Designing a minibinder against a Micromonospora Tat pathway signal sequence domain protein

Target sequence: MTARSIRRPLVATGLVAAAATLAFTPSASASVPLRAAAQADGGALTAITLGTTGKLDANGAAVFVPVTLTCSKATEFDVTIKVAQAVGETMRAGTTVRRVTCAATTQEVRIAVIPVERPFARGVAFGVVSASSCDPGPACTTLTDEHRFDLAR

Starting binder: MNAQEKLNLMAYLIHLYKDTIEDKKALATMKIIFKRYAKKNRKGEITEKDLEKMEMAIVAFNNIATGNATDEDPKILEDIKEELQ

Here is the predicted structure of the unmutated complex.
């Protein structure tokens, strides 16, 4: 019994692929936009969008990243954001996971990302946001958005 | 993508795979490539050929890190590193 299993490997693979590879529609350039697993009929999260400007706080010790979420019904799930930036000859990067409650609507949340070692700076960075929702069914949907975005005070 | 954006993406890929990539030589090579192009960018010396090489490094590194590499991908990274020295 089993067939209906439960899970769709696609969802798990999608999450790993969002973390591990950027399945490609690379334009000619490099690479990397990862398309999320298909939105078959899975979870209540129906869209996720990374905002275009993050707000630096505490001289770059955090960046507040706007994320827009659309959900078809009330639900909650973890949102993962990663930010990376080249500043001079060094790299700055951080990952934050935050549990978000999503109402049956479109809403914006601002999520702080803390760099691992050196602070973020003003200027352009690269950001990726992803989340998976398994409500209402046994299948989960992972959605991802990624693009450059600006860090400003 | 301009040079700054390619450097940001290189930083992202290094951050994403630093703890999971099996090919630690590729990781070290990509960090060297990042540093040398970041230095050229800070000096305003990035050429169009440099942008093409940065893109090739990004693709090759991603192929290696995701287990999708051909035999050419490690050679691409090593060649780019050597050209920068």
């Amino acid at each position: 019994m089993t067939a209906r299993s439960i899970r769709r490997p696609l969802v798990a693979t999608g999450l790993v692929a969002a973390a591990a590879t950027l399945a490609f529609t690379p334009s000619a350039s490099a690479s990397v936009p990862l398309r999320a697993a298909a939105q078959a009929d899975g979870g209540a999260l129906t869209a996720i969008t990374l905002g275009t400007t993050g707000k630096l706080d505490a001289n770059g010790a955090a960046v507040f990243v706007p994320v827009t979420l659309t959900c078809s019904k009330a639900t909650e799930f973890d949102v993962t954001i990663k930010v990376a930036q080249a500043v001079g000859e060094t790299m700055r990067a951080g990952t934050t996971v935050r549990r978000v409650t999503c109402a049956a609507t479109t809403q914006e949340v601002r999520i702080a990302v803390i760099p691992v070692e050196r602070p973020f700076a003003r200027g352009v960075a690269f950001g990726v946001v992803s989340a998976s929702s398994c409500d209402p069914g046994p299948a989960c949907t992972t959605l991802t958005d990624e693009h450059r975005f600006d860090l400003a005070r | 993508m301009n040079a700054q954006e390619k450097l940001n993406l290189m930083a992202y890929l290094i951050h994403l795979y630093k703890d999971t990539i099996e090919d630690k030589k590729a990781l070290a090579t990509m960090k060297i490539i990042f540093k040398r192009y970041a230095k050229k960018n800070r000096k305003g010396e990035i050429t169009e050929k440099d942008l093409e090489k940065m893109e090739m490094a990004i693709v090759a590194f991603n192929n290696i890190a995701t287990g999708n590499a051909t035999d050419e991908d490690p050679k691409i990274l090593e060649d780019i590193k050597e050209e920068l020295q």

All structures and binding changes described here come from computational prediction, not from experiment.

We begin with Y17F. Binder Tyr17, in helix 1, only grazes the target's Ala19. The mutant is predicted to bind about as well as the starting sequence, which remains the parent. The binder shifts and Phe17 finds no lasting contact, so the hydroxyl seems to matter little at this stage.

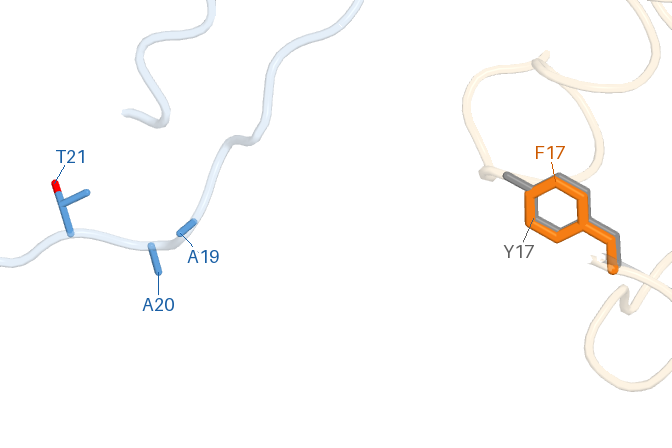
Y17F near target Ala19, Ala20 and Thr21, with the old side chain gray, the new one orange and target residues blue. These views use one predicted model apiece and draw its polar contacts as dashes; the text counts only contacts that most of the models share.

F34L changes a helix 2 residue that rests against target Ala86, Thr90 and Met91. The result is a large predicted loss. No reliable bound arrangement emerges for the mutant. Leucine is also hydrophobic, but probably cannot cover this patch as the broad aromatic ring does.

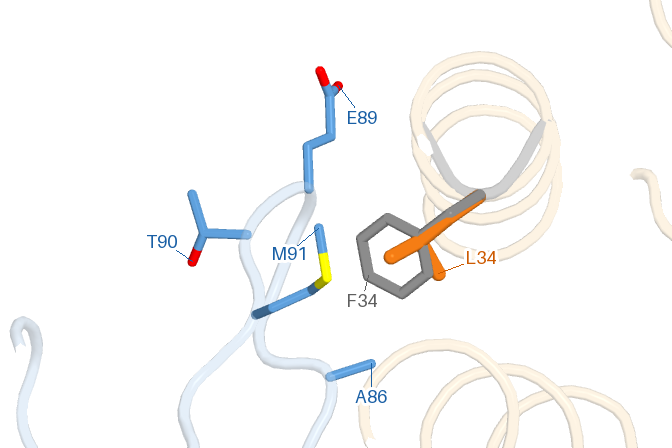
F34L overlaid on the parent's pose, with target Ala86, Glu89, Thr90 and Met91.

In L16K+K39R, Leu16 of helix 1 starts out against target Lys82, and Lys39 of helix 2 against target Glu89. This mutant comes out ahead in the prediction and becomes the parent sequence. The binder repositions, leaving Lys16 without a steady partner, while Arg39 adds a salt bridge to Glu89. That bridge is a tempting explanation, but the mutations arrive together and neither can claim the credit.

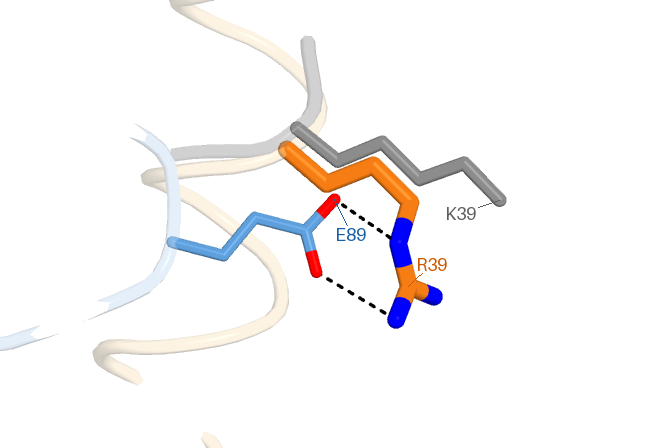
K39R beside target Glu89.

H15F+R39K restores lysine in place of the bridging arginine and replaces His15 of helix 1, which lies over target Ala93 and Gly94 and hydrogen-bonds to Thr95. The modelled interface is about as good as before, and the parent stays. Phe15 lies against the same residues plus Val116, while Lys39 touches Glu89 without bridging. Extra nonpolar contact may offset the lost polar interactions.

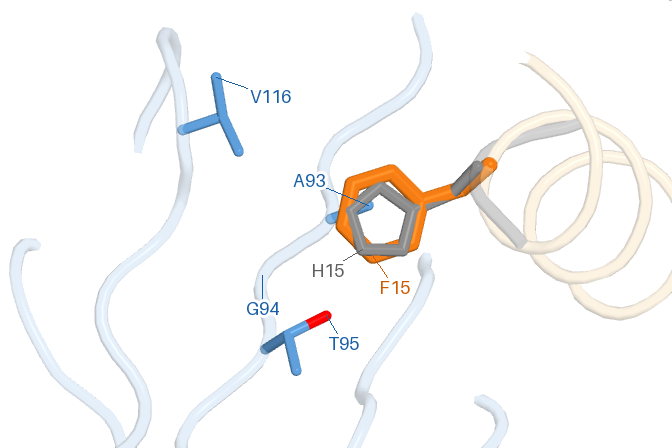
H15F with target Ala93, Gly94, Thr95 and Val116.

Y12F removes the hydroxyl from a helix 1 ring that sits against target Lys82, Phe126 and Val128. It is predicted to destabilize the complex greatly and is set aside. Phe12 keeps those neighbors and adds Ala84, while binder Gln4 loses its packing against target Val124. Such small differences do not explain so large a drop.

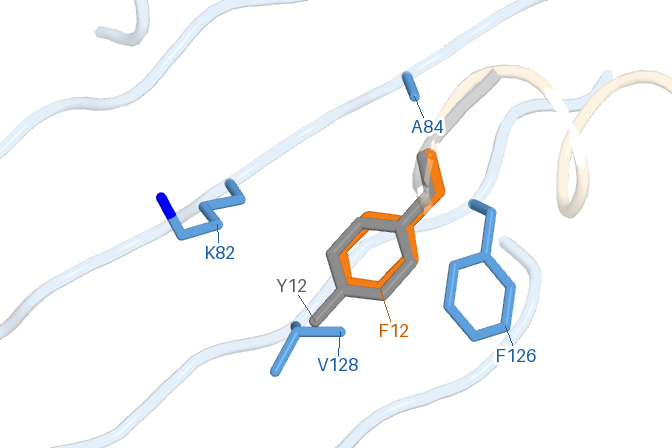
Y12F among target Lys82, Ala84, Phe126 and Val128.

Y12F+N62D pairs that same mutation with a change at Asn62, a helix 3 residue with no steady target contact. The modelled interface improves, and this mutant is the new parent sequence. Phe12 packs as it did in the single mutant, and Asp62 has no persistent partner. The comparison points to N62D as the difference, perhaps through longer-range electrostatics, though the contacts supply no mechanism.

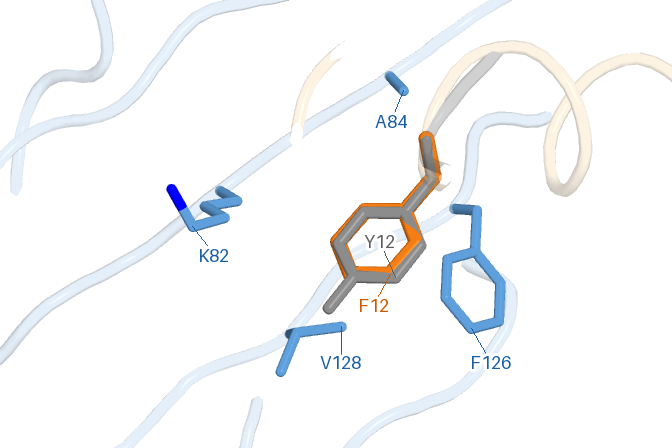
Y12F in the double mutant, with target Lys82, Ala84, Phe126 and Val128.

N8S shortens a helix 1 residue that touches target Ala125 and hydrogen-bonds to the backbone at Ala86 and Val124. The mutation is expected to enhance affinity and is carried forward. Ser8 preserves the backbone bonds and nestles against Gln85, Val124 and Phe126. As the binder shifts, its Met1 reaches target Val32 and Phe126, although its Phe12 leaves Lys82. A smaller polar side chain plausibly lets the helix settle better against the target's strands.

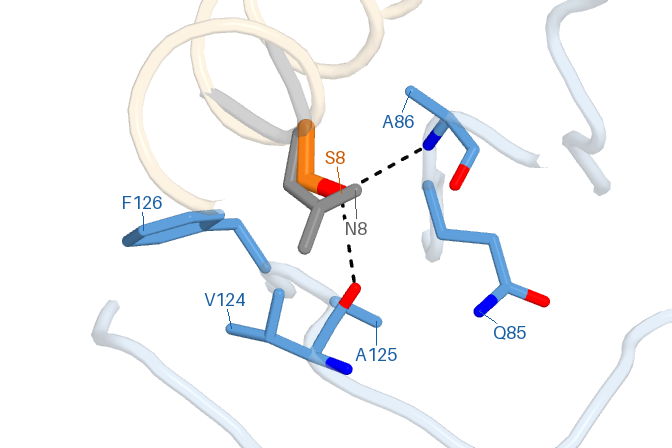
N8S with target Gln85, Ala86, Val124, Ala125 and Phe126, the previous binder overlaid on the new pose.

Next is E5T. In helix 1, Glu5 touches target Val124 and forms a salt bridge with Arg148. Predicted affinity is essentially unchanged, so Glu5 stays. Thr5 gives up the bridge and lies against Val124 and Phe126, while binder Met1 loses Phe126. The charge pair appears replaceable.

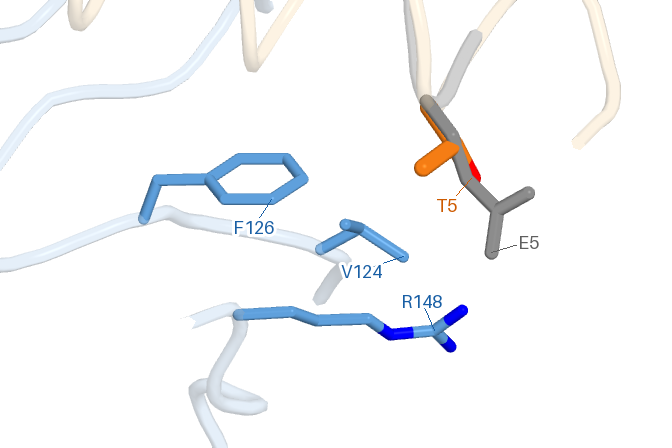
E5T with target Val124, Phe126 and Arg148.

K6L+R39K alters Lys6, a helix 1 residue with no regular target contact, along with Arg39, the partner of target Glu89. There is neither a predicted gain nor a loss, and the parent is retained. Leu6 also stays clear of the target, and Lys39 keeps contact without the bridge. Added hydrophobicity presumably offers little where there is nothing to bury it against.

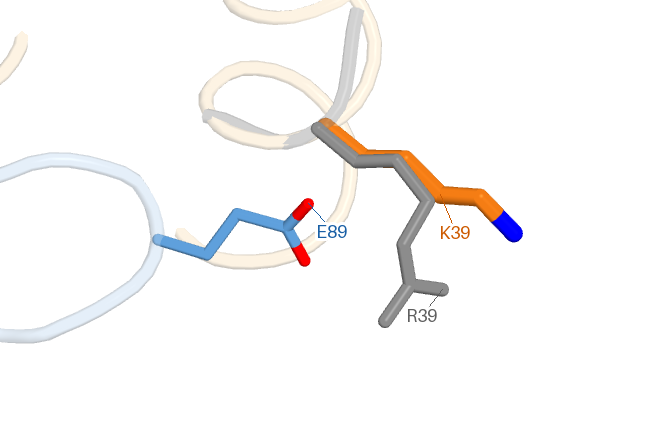
R39K next to target Glu89.

R42Q+D62E changes residues in helices 2 and 3. Arg42 forms a salt bridge with target Glu89, and Asp62, in the current pose, touches target Pro33 and pairs with Arg35. The mutant comes out level in the prediction and is not adopted. Gln42 rests on Gly88, and the longer Glu62 lies near the like-charged Glu146. Both residues lose their bridges, but new packing of binder Phe12 on Glu146 and Phe34 on Glu89 may compensate.

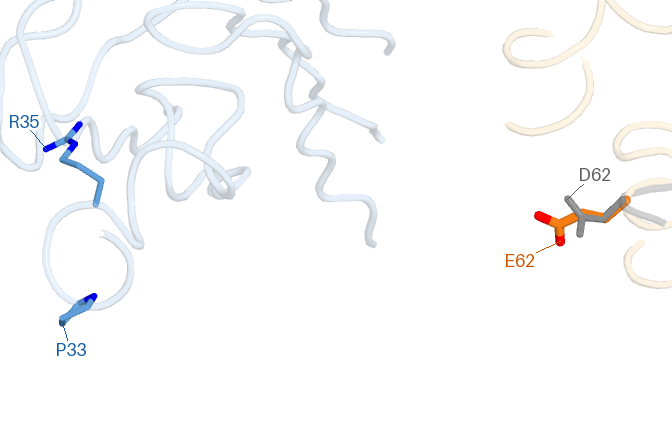
D62E with target Pro33 and Arg35.

R39K+E55H again changes the arginine paired with target Glu89, now together with Glu55, which touches target Ala30 from helix 3. Modelled stability holds steady, as does the parent. Lys39 lacks the bridge, and His55 contacts Ala30 and Ser31. The repeated tolerance of Lys39 suggests that arginine is not essential here.

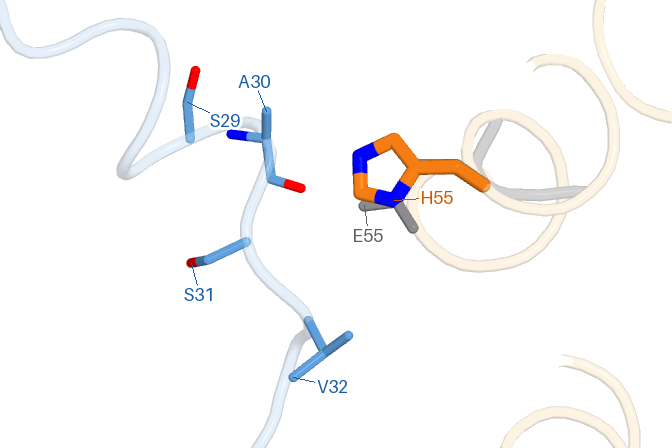
E55H beside target Ser29, Ala30, Ser31 and Val32.

In E5D+R42H, the residues replaced are Glu5, which bridges to target Arg148, and Arg42, which bridges to Glu89. No real change in affinity is expected, and neither mutation is kept. The shorter Asp5 still reaches Arg148 and Val124, whereas His42 hardly meets Glu89. The bridge from position 42 again looks dispensable, perhaps because Arg39 remains available.

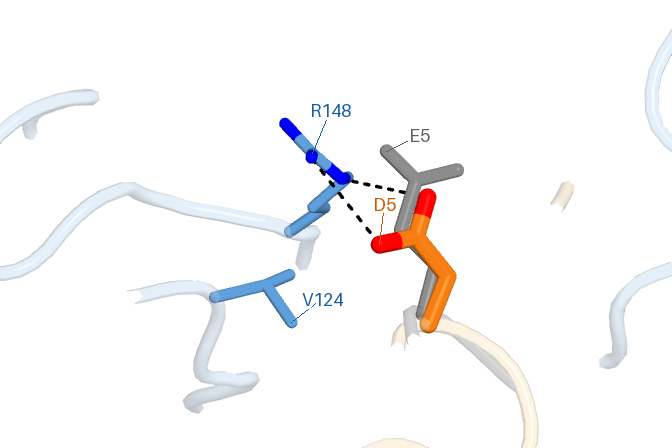
E5D with target Val124 and Arg148.

I58M replaces a branched helix 3 side chain that leans on target Pro33. The prediction is a tie, leaving the parent in place. Met58 moves to target Val32, which also picks up binder Leu13, Glu55 and Val59, while binder Met1, Ser8 and Phe12 each give up some packing. Contacts seem to be redistributed with no net benefit.

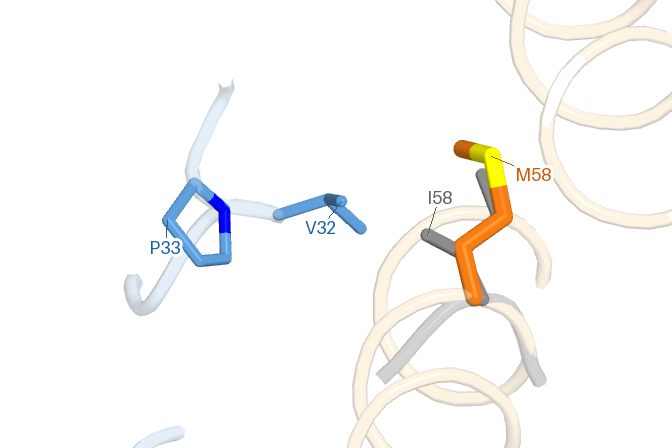
I58M with target Val32 and Pro33.

E5V+K16F removes charges from helix 1. Glu5 pairs with target Arg148, and Lys16 now pairs with target Glu146 while lying near the like-charged Arg35. The modelled interface deteriorates, and the mutant is dropped. Val5 packs against Val124 and Phe126, and Phe16 against Lys82 and Val128, but the binder shifts and its His15 loses both Lys82 and a hydrogen bond to the Gly94 backbone. Since the similarly shaped Thr5 is tolerated, suspicion falls on Phe16, although this pair cannot prove it.

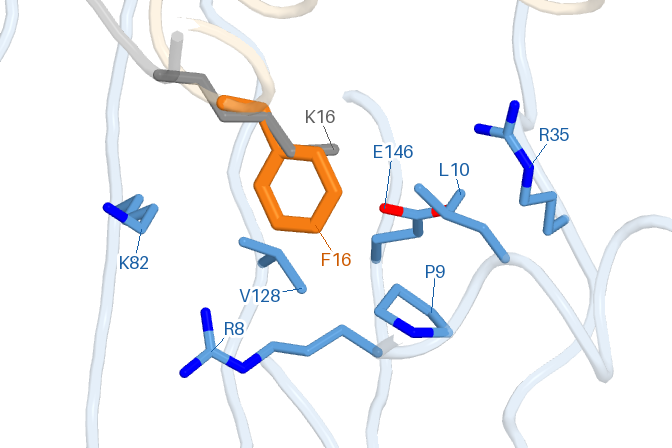
K16F with nearby target residues, including Arg35, Lys82, Val128 and Glu146.

A38R+E55I changes Ala38, which sits against target Glu89 from helix 2, and Glu55, the neighbor of target Ala30. The mutant falls far behind in the prediction and is discarded. It yields no dependable pose, so new contacts cannot be assigned. Arginine might seem a natural partner for Glu89, yet may be too large for the space alanine occupies. Ile55 could also be responsible.

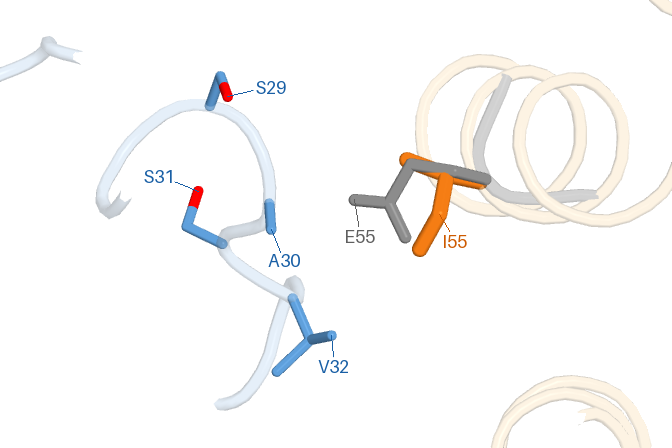
E55I overlaid on the parent's pose, with target Ser29, Ala30, Ser31 and Val32.

A11F enlarges a helix 1 residue lying against target Gln85 and Met91. It is expected to reduce affinity sharply, so Ala11 stays. The ring adds contacts with Ala84 and Ala93, but binder Ser8 loses its packing and backbone hydrogen bond at target Val124, and Met1 leaves Val32. The bulk probably props the helix away from its seat, showing that more contact at one position can cost the interface as a whole.

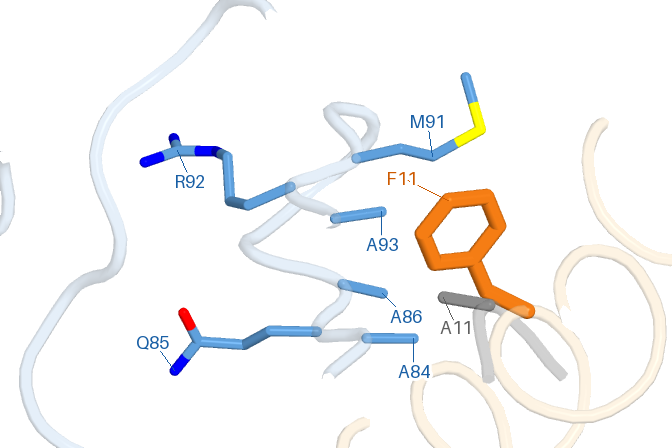
A11F among target Ala84, Gln85, Ala86, Met91, Arg92 and Ala93.

L7F+R39Q changes Leu7, which only brushes target Ala86 from helix 1, and Arg39, with its bridge to Glu89. Predicted binding is much the same, and the parent stands. Phe7 and Gln39 scarcely touch those respective partners, while binder Gln4 and Glu5 gain packing on target Val124 and Arg148. Even the charge at position 39 seems optional in this combination.

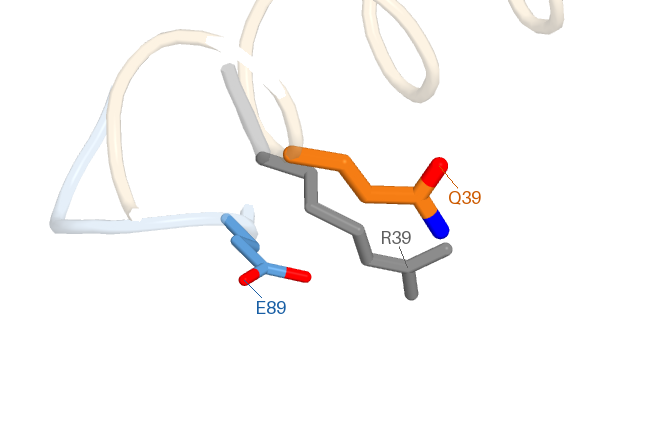
R39Q near target Glu89.

The best design is therefore N8S+Y12F+L16K+K39R+N62D, which comes out far ahead of the start in the prediction and has a confidently modelled interface.

Final binder: MNAQEKLSLMAFLIHKYKDTIEDKKALATMKIIFKRYARKNRKGEITEKDLEKMEMAIVAFDNIATGNATDEDPKILEDIKEELQ

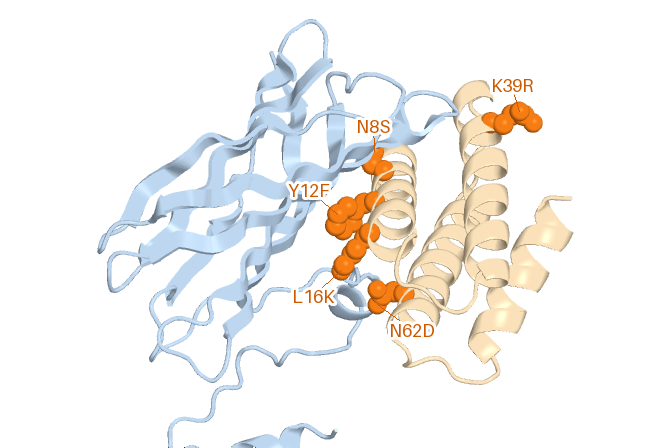
The final complex, with the target pale blue, the binder pale orange and side chains that differ from the start as orange spheres.

The predictions favor a helix 1 seated closely on the target's strands. That calls for a small polar Ser8 bonding to the target backbone at Ala86 and Val124, a small Ala11 against Gln85 and Met91, and an aromatic ring at position 12 over Phe126 and Val128, with phenylalanine favored only in the company of Asp62. Position 15 accepts histidine or phenylalanine over target Ala93 and Gly94, and helix 2 needs Phe34 on Ala86, Thr90 and Met91.

Around this core, binder Glu5 pairs with target Arg148, Lys16 with Glu146, Arg39 and Arg42 with Glu89, and Asp62 with Arg35, although most of these bridges can be traded away at little predicted cost. The models argue against enlarging position 11, shrinking Phe34 to leucine, making Y12F alone, and introducing E5V+K16F or A38R+E55I.